Mutating a nanobody against a Pseudonocardia Asp23/Gls24 protein

The target is an Asp23/Gls24 family envelope stress response protein from Pseudonocardia, possibly just one domain of it.

Target sequence: MTEVRYHVGERLLARLAARHARQVPGVAGLHPAGATARVEGGSAEVALAIVTRLGYNCRDVAVAVQRAVGGALTRYTGLDVRVRVTITDVLLD

Starting nanobody, numbered sequentially along the chain: DVQLQESGGGLVQAGGSLRLSCAASGSTSSIILRGWWRQAPGKEREFVARITSSGDIGLADSVKGRFTISIDSAENTLALQMNRLKPEDTAVYYCFAISSSMYWGQGTQVTVSS

Predicted structure:
Amino acid sequence: MTEVRYHVGERLLARLAARHARQVPGVAGLHPAGATARVEGGSAEVALAIVTRLGYNCRDVAVAVQRAVGGALTRYTGLDVRVRVTITDVLLD
Amino acid sequence: DVQLQESGGGLVQAGGSLRLSCAASGSTSSIILRGWWRQAPGKEREFVARITSSGDIGLADSVKGRFTISIDSAENTLALQMNRLKPEDTAVYYCFAISSSMYWGQGTQVTVSS
């Protein structure tokens, strides 16, 4: 029980990251449990697993997500934010 | 579930100092970081300083060397010491905390006259 408790604040950062990722053109959604964040020292590592829409360049979408999420979280927190994006699927229809 | 109350703002001449305080109450044990934003008239809110639960300090470039952030854990109070104040430091200063949500106080006005 006690060892599975996580910082509630990291969960908030993950939810904010997911929200900003969904606003990026070409993102269809996130994989279930596809947003995590960890704060260590003055840094935040954010991992996002996204689903892209057919017709978008996956690399371009991933870069745009990194930029949007990293920028927003840095403005909110002043942390050094590093964002890792994984594309897990492409939505065909 | 976190309440934040700022104090210590006021009018000061350029070159002077002010110390802002932010008292936190409520569910404070899950806070991962605390800090200060500021907003000048007609400008977007900007980050000023933060301190993490591990004690790591970050400052905006515009205030490095002039502002110091600290926390008194016994009183659950965040402080911002502002030295060598400039007219461009004029703003409403907001304390913020990151936990289950992003919380902030109502702000305290700092006015720096030349």

All structures and effects described here are computed from models of the binding interface, not measured.

Trial 1 is I32Y, in the nanobody's CDR1. If tested, it should come out far behind the starting design, which stays the parent (the best design so far). I32 rests against G9 in a target helix, and with tyrosine the model cannot place the nanobody reliably. Glycine lets a neighboring side chain get very close to the helix backbone, and a long, rigid ring with a hydroxyl tip may fit poorly there.

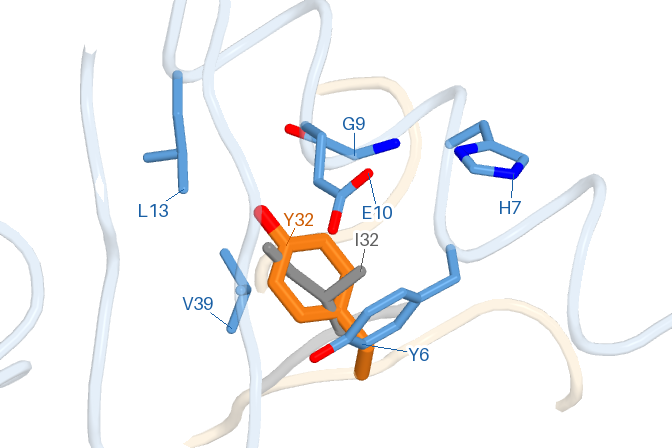
I32Y with target residues Y6, G9, E10, L13 and V39, showing the old side chain in gray, the new one in orange and the target's residues in blue. The close-ups each come from a single predicted structure, whose polar contacts are dashed; the description keeps to bonds found in a majority of the models.

Trial 2 combines S30R+S54M+I98L+S99K. Carrying these, the modelled complex appears much less stable than the parent's, so the set is dropped. S30 has no steady contact, S54 grazes target G41, and I98 and S99 in CDR3 lightly touch the target helix around G9 and L12. The variant has no dependable binding mode. Three small serines become long residues, two of them positive, so crowding or charge could be responsible, but no single mutation can be blamed.

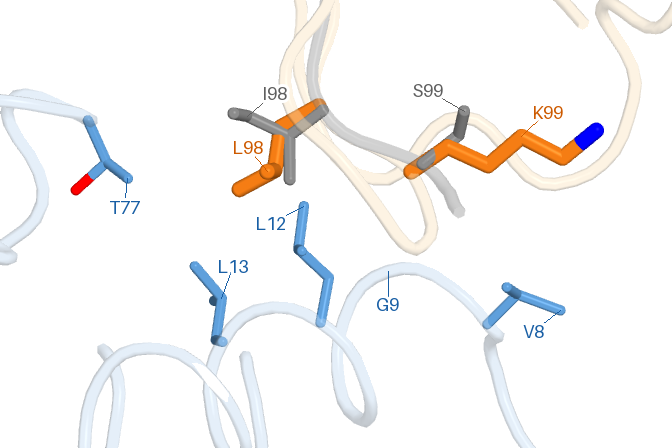
I98L and S99K, laid onto the parent's pose, with target V8, G9, L12, L13 and T77.

In trial 3, the CDR2 mutation D56G is predicted to compromise affinity severely. The parent's D56 lies against the target loop at G41 and G42, and without that side chain the docking becomes uncertain. Glycine both takes away contact surface and loosens the backbone, either of which could matter here.

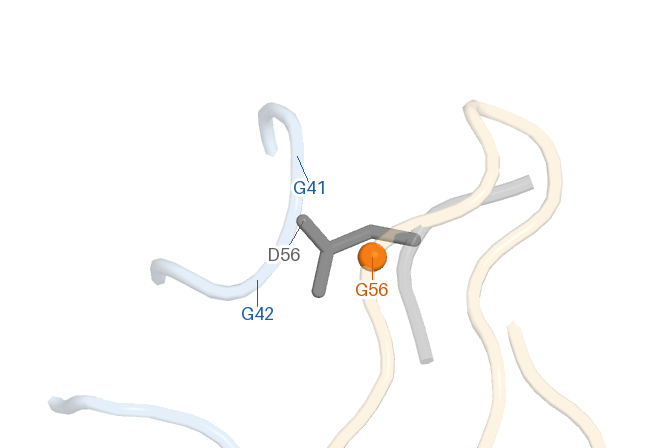
D56G beside target G41 and G42.

Trial 4 is S99V, which makes for a much worse predicted binder. S99 in CDR3 only brushes target V8, G9 and L12, yet valine leaves the model without a convincing complex. Those hydrophobic neighbors might seem to invite valine, but its branch sits right next to the backbone and may need room that serine does not.

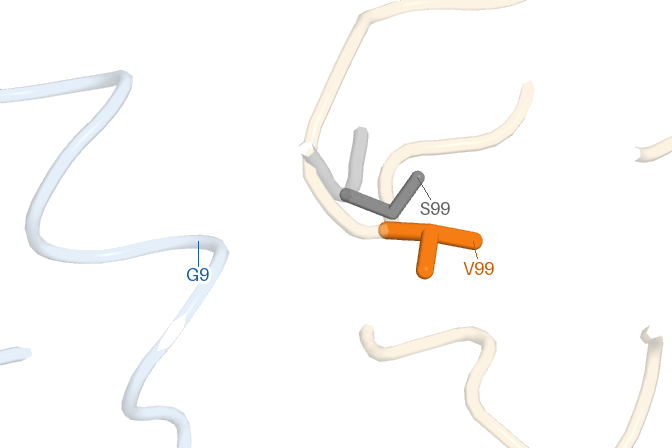
S99V beside target G9.

Trial 5 moves along CDR3 to S100D. Seemingly, its computed affinity is higher than the parent's, and it becomes the new parent. S100 hydrogen bonds to target R15 through its own backbone, whereas D100 makes only light contact with target V8, L12 and R15. The contacts alone do not explain the gain. A negative charge near that arginine may help, though no salt bridge is seen.

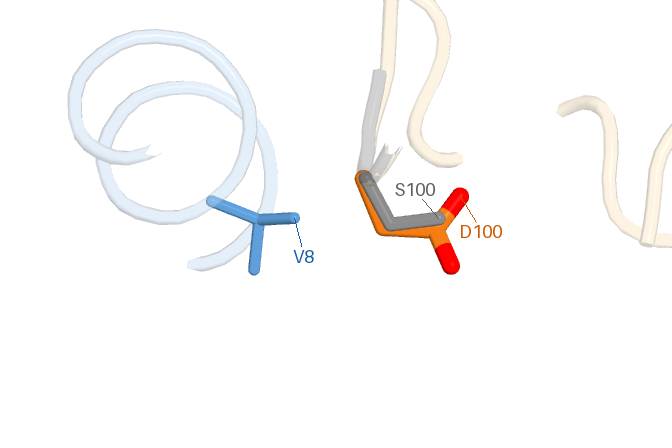
S100D beside target V8.

In trial 6, the I98Y variant is expected to bind far more weakly than the parent. In this parent, I98 of CDR3 sits against target T77, and tyrosine gives no trustworthy placement. The position lies between two helical stretches of the target, a space that probably suits an aliphatic side chain better than a large polar ring.

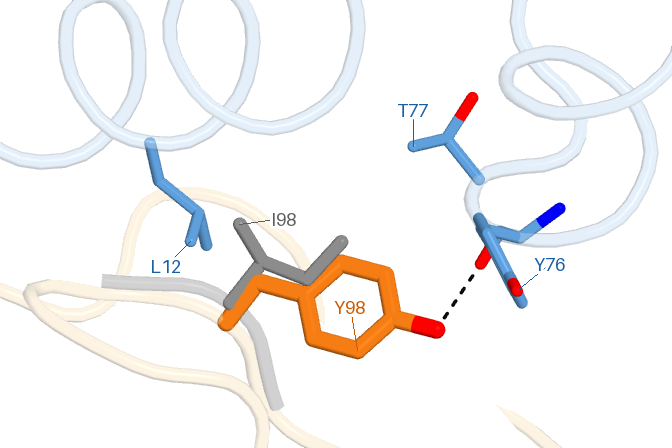
I98Y with target L12, Y76 and T77.

Trial 7 is I31D, in CDR1. If tested, it should fall behind the parent. Neither isoleucine nor aspartate holds a steady target contact here, and the neighboring I32 even gains one with target L13. The contacts therefore leave the loss unexplained, although an indirect effect on the shape of the loop is possible.

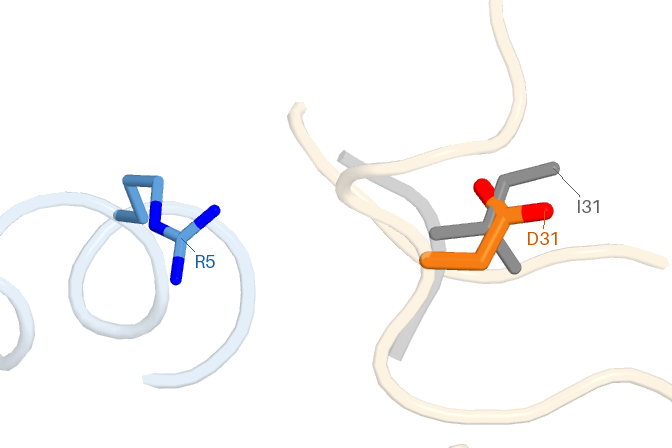
I31D with target R5.

Trial 8 tries L33D, also in CDR1. With it, the predicted complex appears far less stable than the parent's. L33 nestles against target T77 and L79, where a helix runs into a loop, and the aspartate variant does not settle into a reliable position. The likely cost is twofold: a hydrophobic contact goes, and a charge would have to shed water to sit beside a leucine.

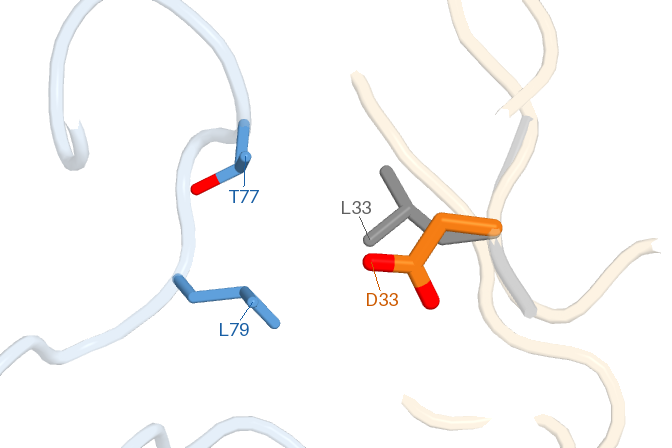
L33D, laid onto the parent's pose, with target T77 and L79.

In trial 9, S101G is expected to cut affinity sharply. S101 in CDR3 only skims target L12, but with glycine the binding mode becomes unclear. So little contact hardly accounts for so large a loss, and the added flexibility may unsettle CDR3.

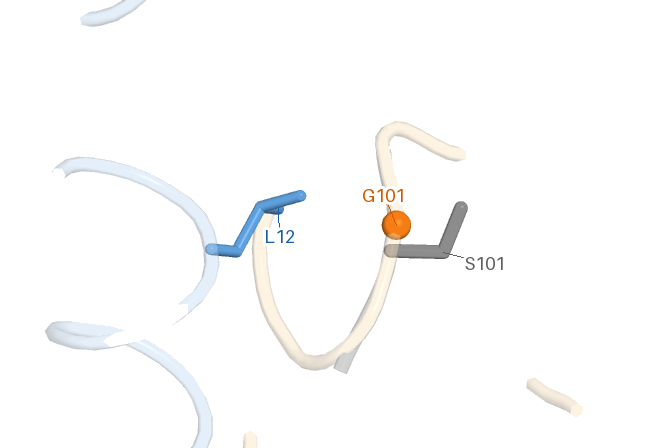
S101G beside target L12.

Trial 10 is S99Y, and in the model it makes for a far worse binder. This variant does dock, with tyrosine leaning on target V8 in place of serine's light touches on V8, G9 and L12. A firmer contact at one residue need not improve the whole interface. Together with S99V, this suggests there is little room to enlarge position 99.

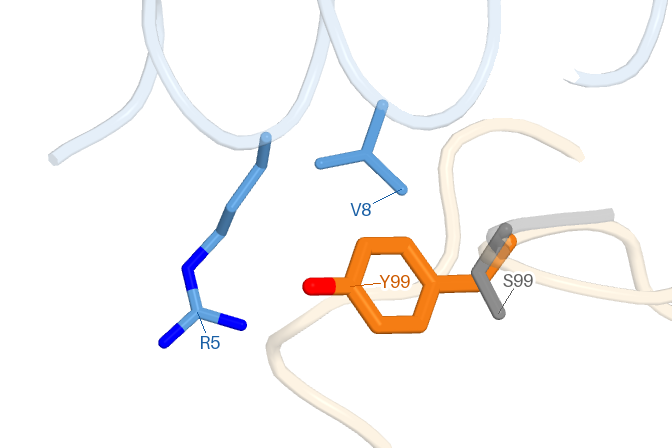
S99Y with target R5 and V8.

Trial 11 is D56L. Its predicted affinity is much lower than the parent's. The contact between D56 and target G41 and G42 gives way to an uncertain docking. Leucine is close to aspartate in size, so simply filling the space seems insufficient. A pair of glycines offers mostly polar backbone, which is probably a poor partner for a greasy side chain.

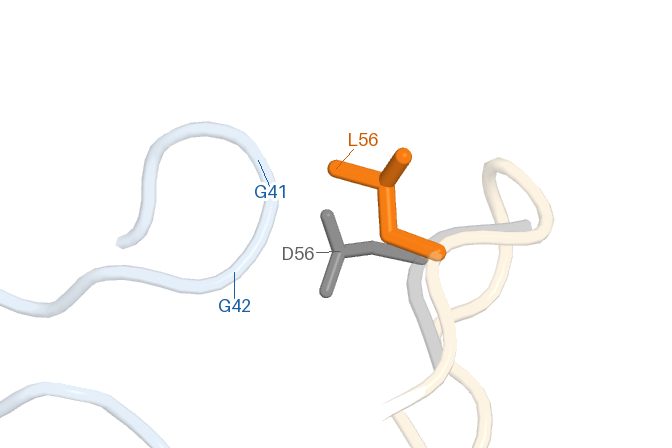
D56L beside target G41 and G42.

In trial 12, the I32L variant is predicted to bind more strongly than the parent, and it takes over as parent, keeping S100D. Where isoleucine meets only target G9, leucine reaches Y6, G9 and V39, linking the helix to a nearby strand. The two side chains have the same volume, so shape is the likely reason: leucine branches farther from the backbone and can spread across this surface.

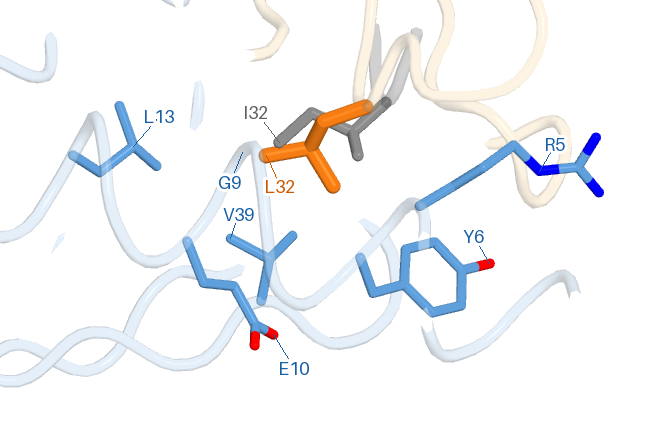
I32L with target R5, Y6, G9, E10, L13 and V39.

Trial 13 repeats D56G on the new parent. If tested, it should trail that parent by a wide margin. Here D56 both lies against target G41 and G42 and hydrogen bonds to the G42 backbone, while glycine retains only a faint touch on G41. The nanobody's R50 gains contact with G42 and its T52 bonds to the G41 backbone, but these evidently do not make up the loss.

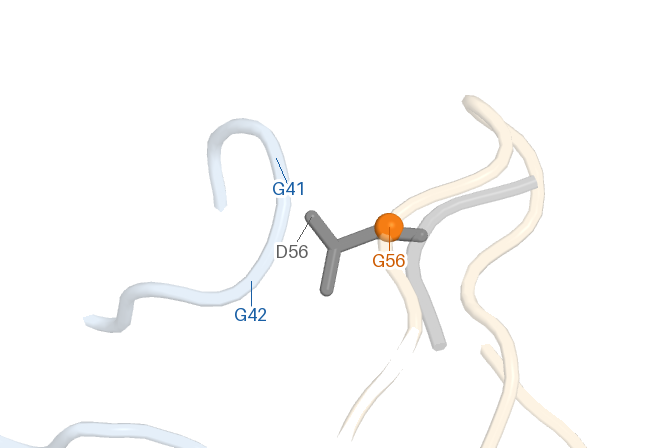
D56G with target G41 and G42.

Trial 14 combines S29E+S30W+L32K+S99I. Carrying them, the computed complex appears much less stable than the parent's, and its geometry is unreliable. In the parent, S29 and S30 just reach target R5, L32 covers Y6, G9 and V39, and S99 skirts the helix. Putting a charge at 32 and a branched residue at 99 are both plausible culprits given the earlier trials, but their effects cannot be separated from the other two.

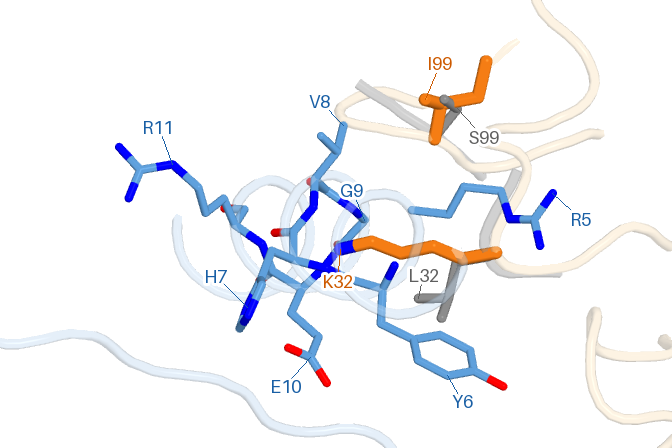
L32K and S99I, laid onto the parent's pose, with the target stretch from R5 to R11.

In trial 15, F96Y is predicted to compromise affinity, so it is not kept. F96, at the base of CDR3, has only slight contact with target Y76. Tyrosine adds hydrogen bonds to the backbone of target Y76 and T77, and the framework residue W37 gains one to the backbone of target R75. The contact changes do not explain the decline. Perhaps burying the hydroxyl costs more than the new bonds return.

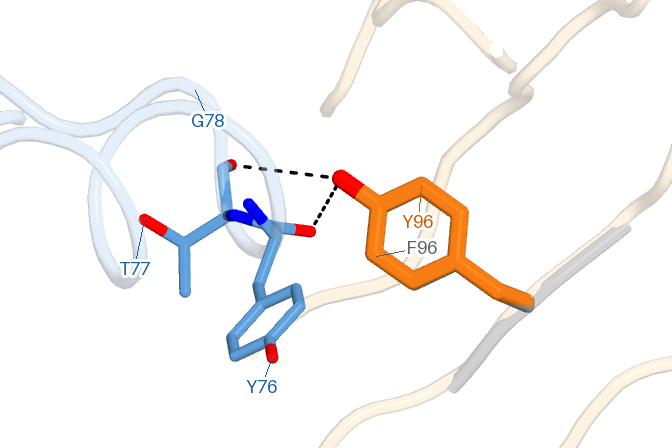
F96Y with target Y76, T77 and G78.

Trial 16 is D56G+F96L+I98L+M102F. Against the target it makes for a better predicted binder, and all four mutations pass into the new parent. The clearest changes are in CDR3. M102 contacts target L16 and Y76, while phenylalanine adds L12 and T77, spanning both helical stretches. Position 98 goes from glancing contacts with target L12, L13 and T77 to a snug fit on G9 and L12. L96, like F96, hardly reaches Y76, and G56 gives up the hydrogen bond to G42, keeping only light contact with that loop.

Elsewhere, the nanobody's W37 gains contact with target T77, R50 gains contact with G42, and T52 bonds to the G41 backbone. In exchange, W37 loses its bond to the Y76 backbone, F47 leaves T77, and D100 loses a backbone bond to R15 that is present in the preceding parent. Better hydrophobic packing is a reasonable explanation, but no mutation can take the credit alone. D56G is heavily penalized by itself in both earlier tests, so it may be either compensated or merely carried along.

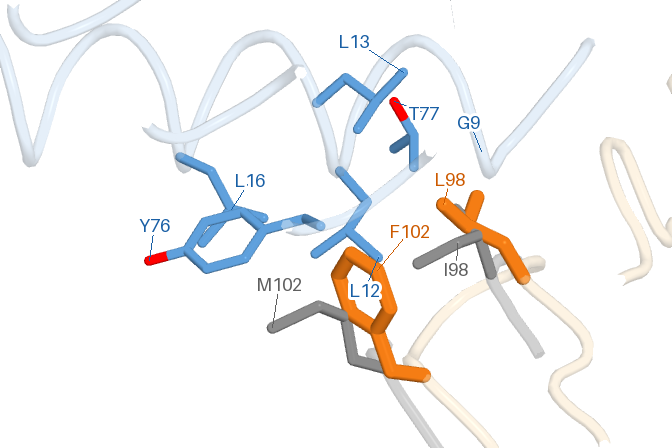
M102F and I98L with target G9, L12, L13, L16, Y76 and T77.

Trial 17 is L32F. Its modelled affinity is lower than the parent's, so leucine stays. In this parent L32 contacts target G9, E10 and V39. Phenylalanine keeps G9 and V39 but trades E10 for L13, while the nanobody's L98 picks up T77. That exchange does not obviously explain the loss, but along with I32Y it suggests that a flat ring fits here less well than leucine.

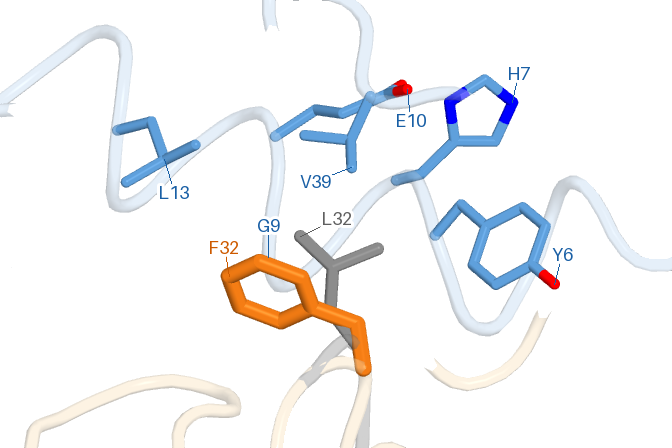
L32F with target Y6, G9, E10, L13 and V39.

The best design overall is the one from trial 16, carrying I32L+D56G+F96L+I98L+S100D+M102F. It has a confidently modelled interface and is predicted to bind far better than the starting nanobody.

Final sequence: DVQLQESGGGLVQAGGSLRLSCAASGSTSSILLRGWWRQAPGKEREFVARITSSGGIGLADSVKGRFTISIDSAENTLALQMNRLKPEDTAVYYCLALSDSFYWGQGTQVTVSS

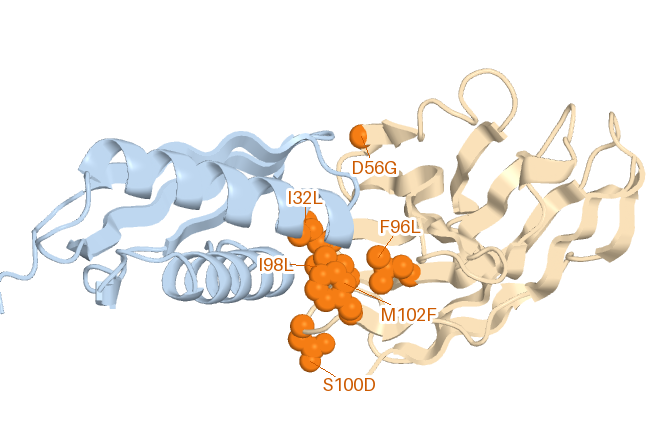
The whole final complex, with the target in pale blue, the nanobody in pale orange and the side chains that differ from the start as orange spheres.

The predictions favor a binder that covers the target's helical surface with well-fitted hydrophobic side chains. Leucine is the best residue tried at nanobody position 32, over target G9, E10 and V39, and L33 covers target T77 and L79. L98 sits on target G9 and L12, and F102 bridges L12, L16, Y76 and T77, though those two are supported only as part of a group. At position 100, near target V8 and R15, aspartate is preferred to serine.

The target's exposed backbone calls for hydrogen bonding partners. In the final model, the nanobody's R50 bonds to target G42 and G78, T52 and S54 bond to G41, and W37 bonds to R75 while resting on Y76 and T77. F47 adds contact with target G78. These residues are unchanged from the start, so their value is inferred mainly from the structure.

The predictions argue against aromatic rings at nanobody position 32, tyrosine at 96 or 98, aspartate at 31 or 33, larger replacements for S99, and glycine at 101. At 56, leucine is disfavored, and glycine does well only alongside F96L+I98L+M102F. Overall, they favor matching the target's shape over simply adding bulk or hydrogen bonds.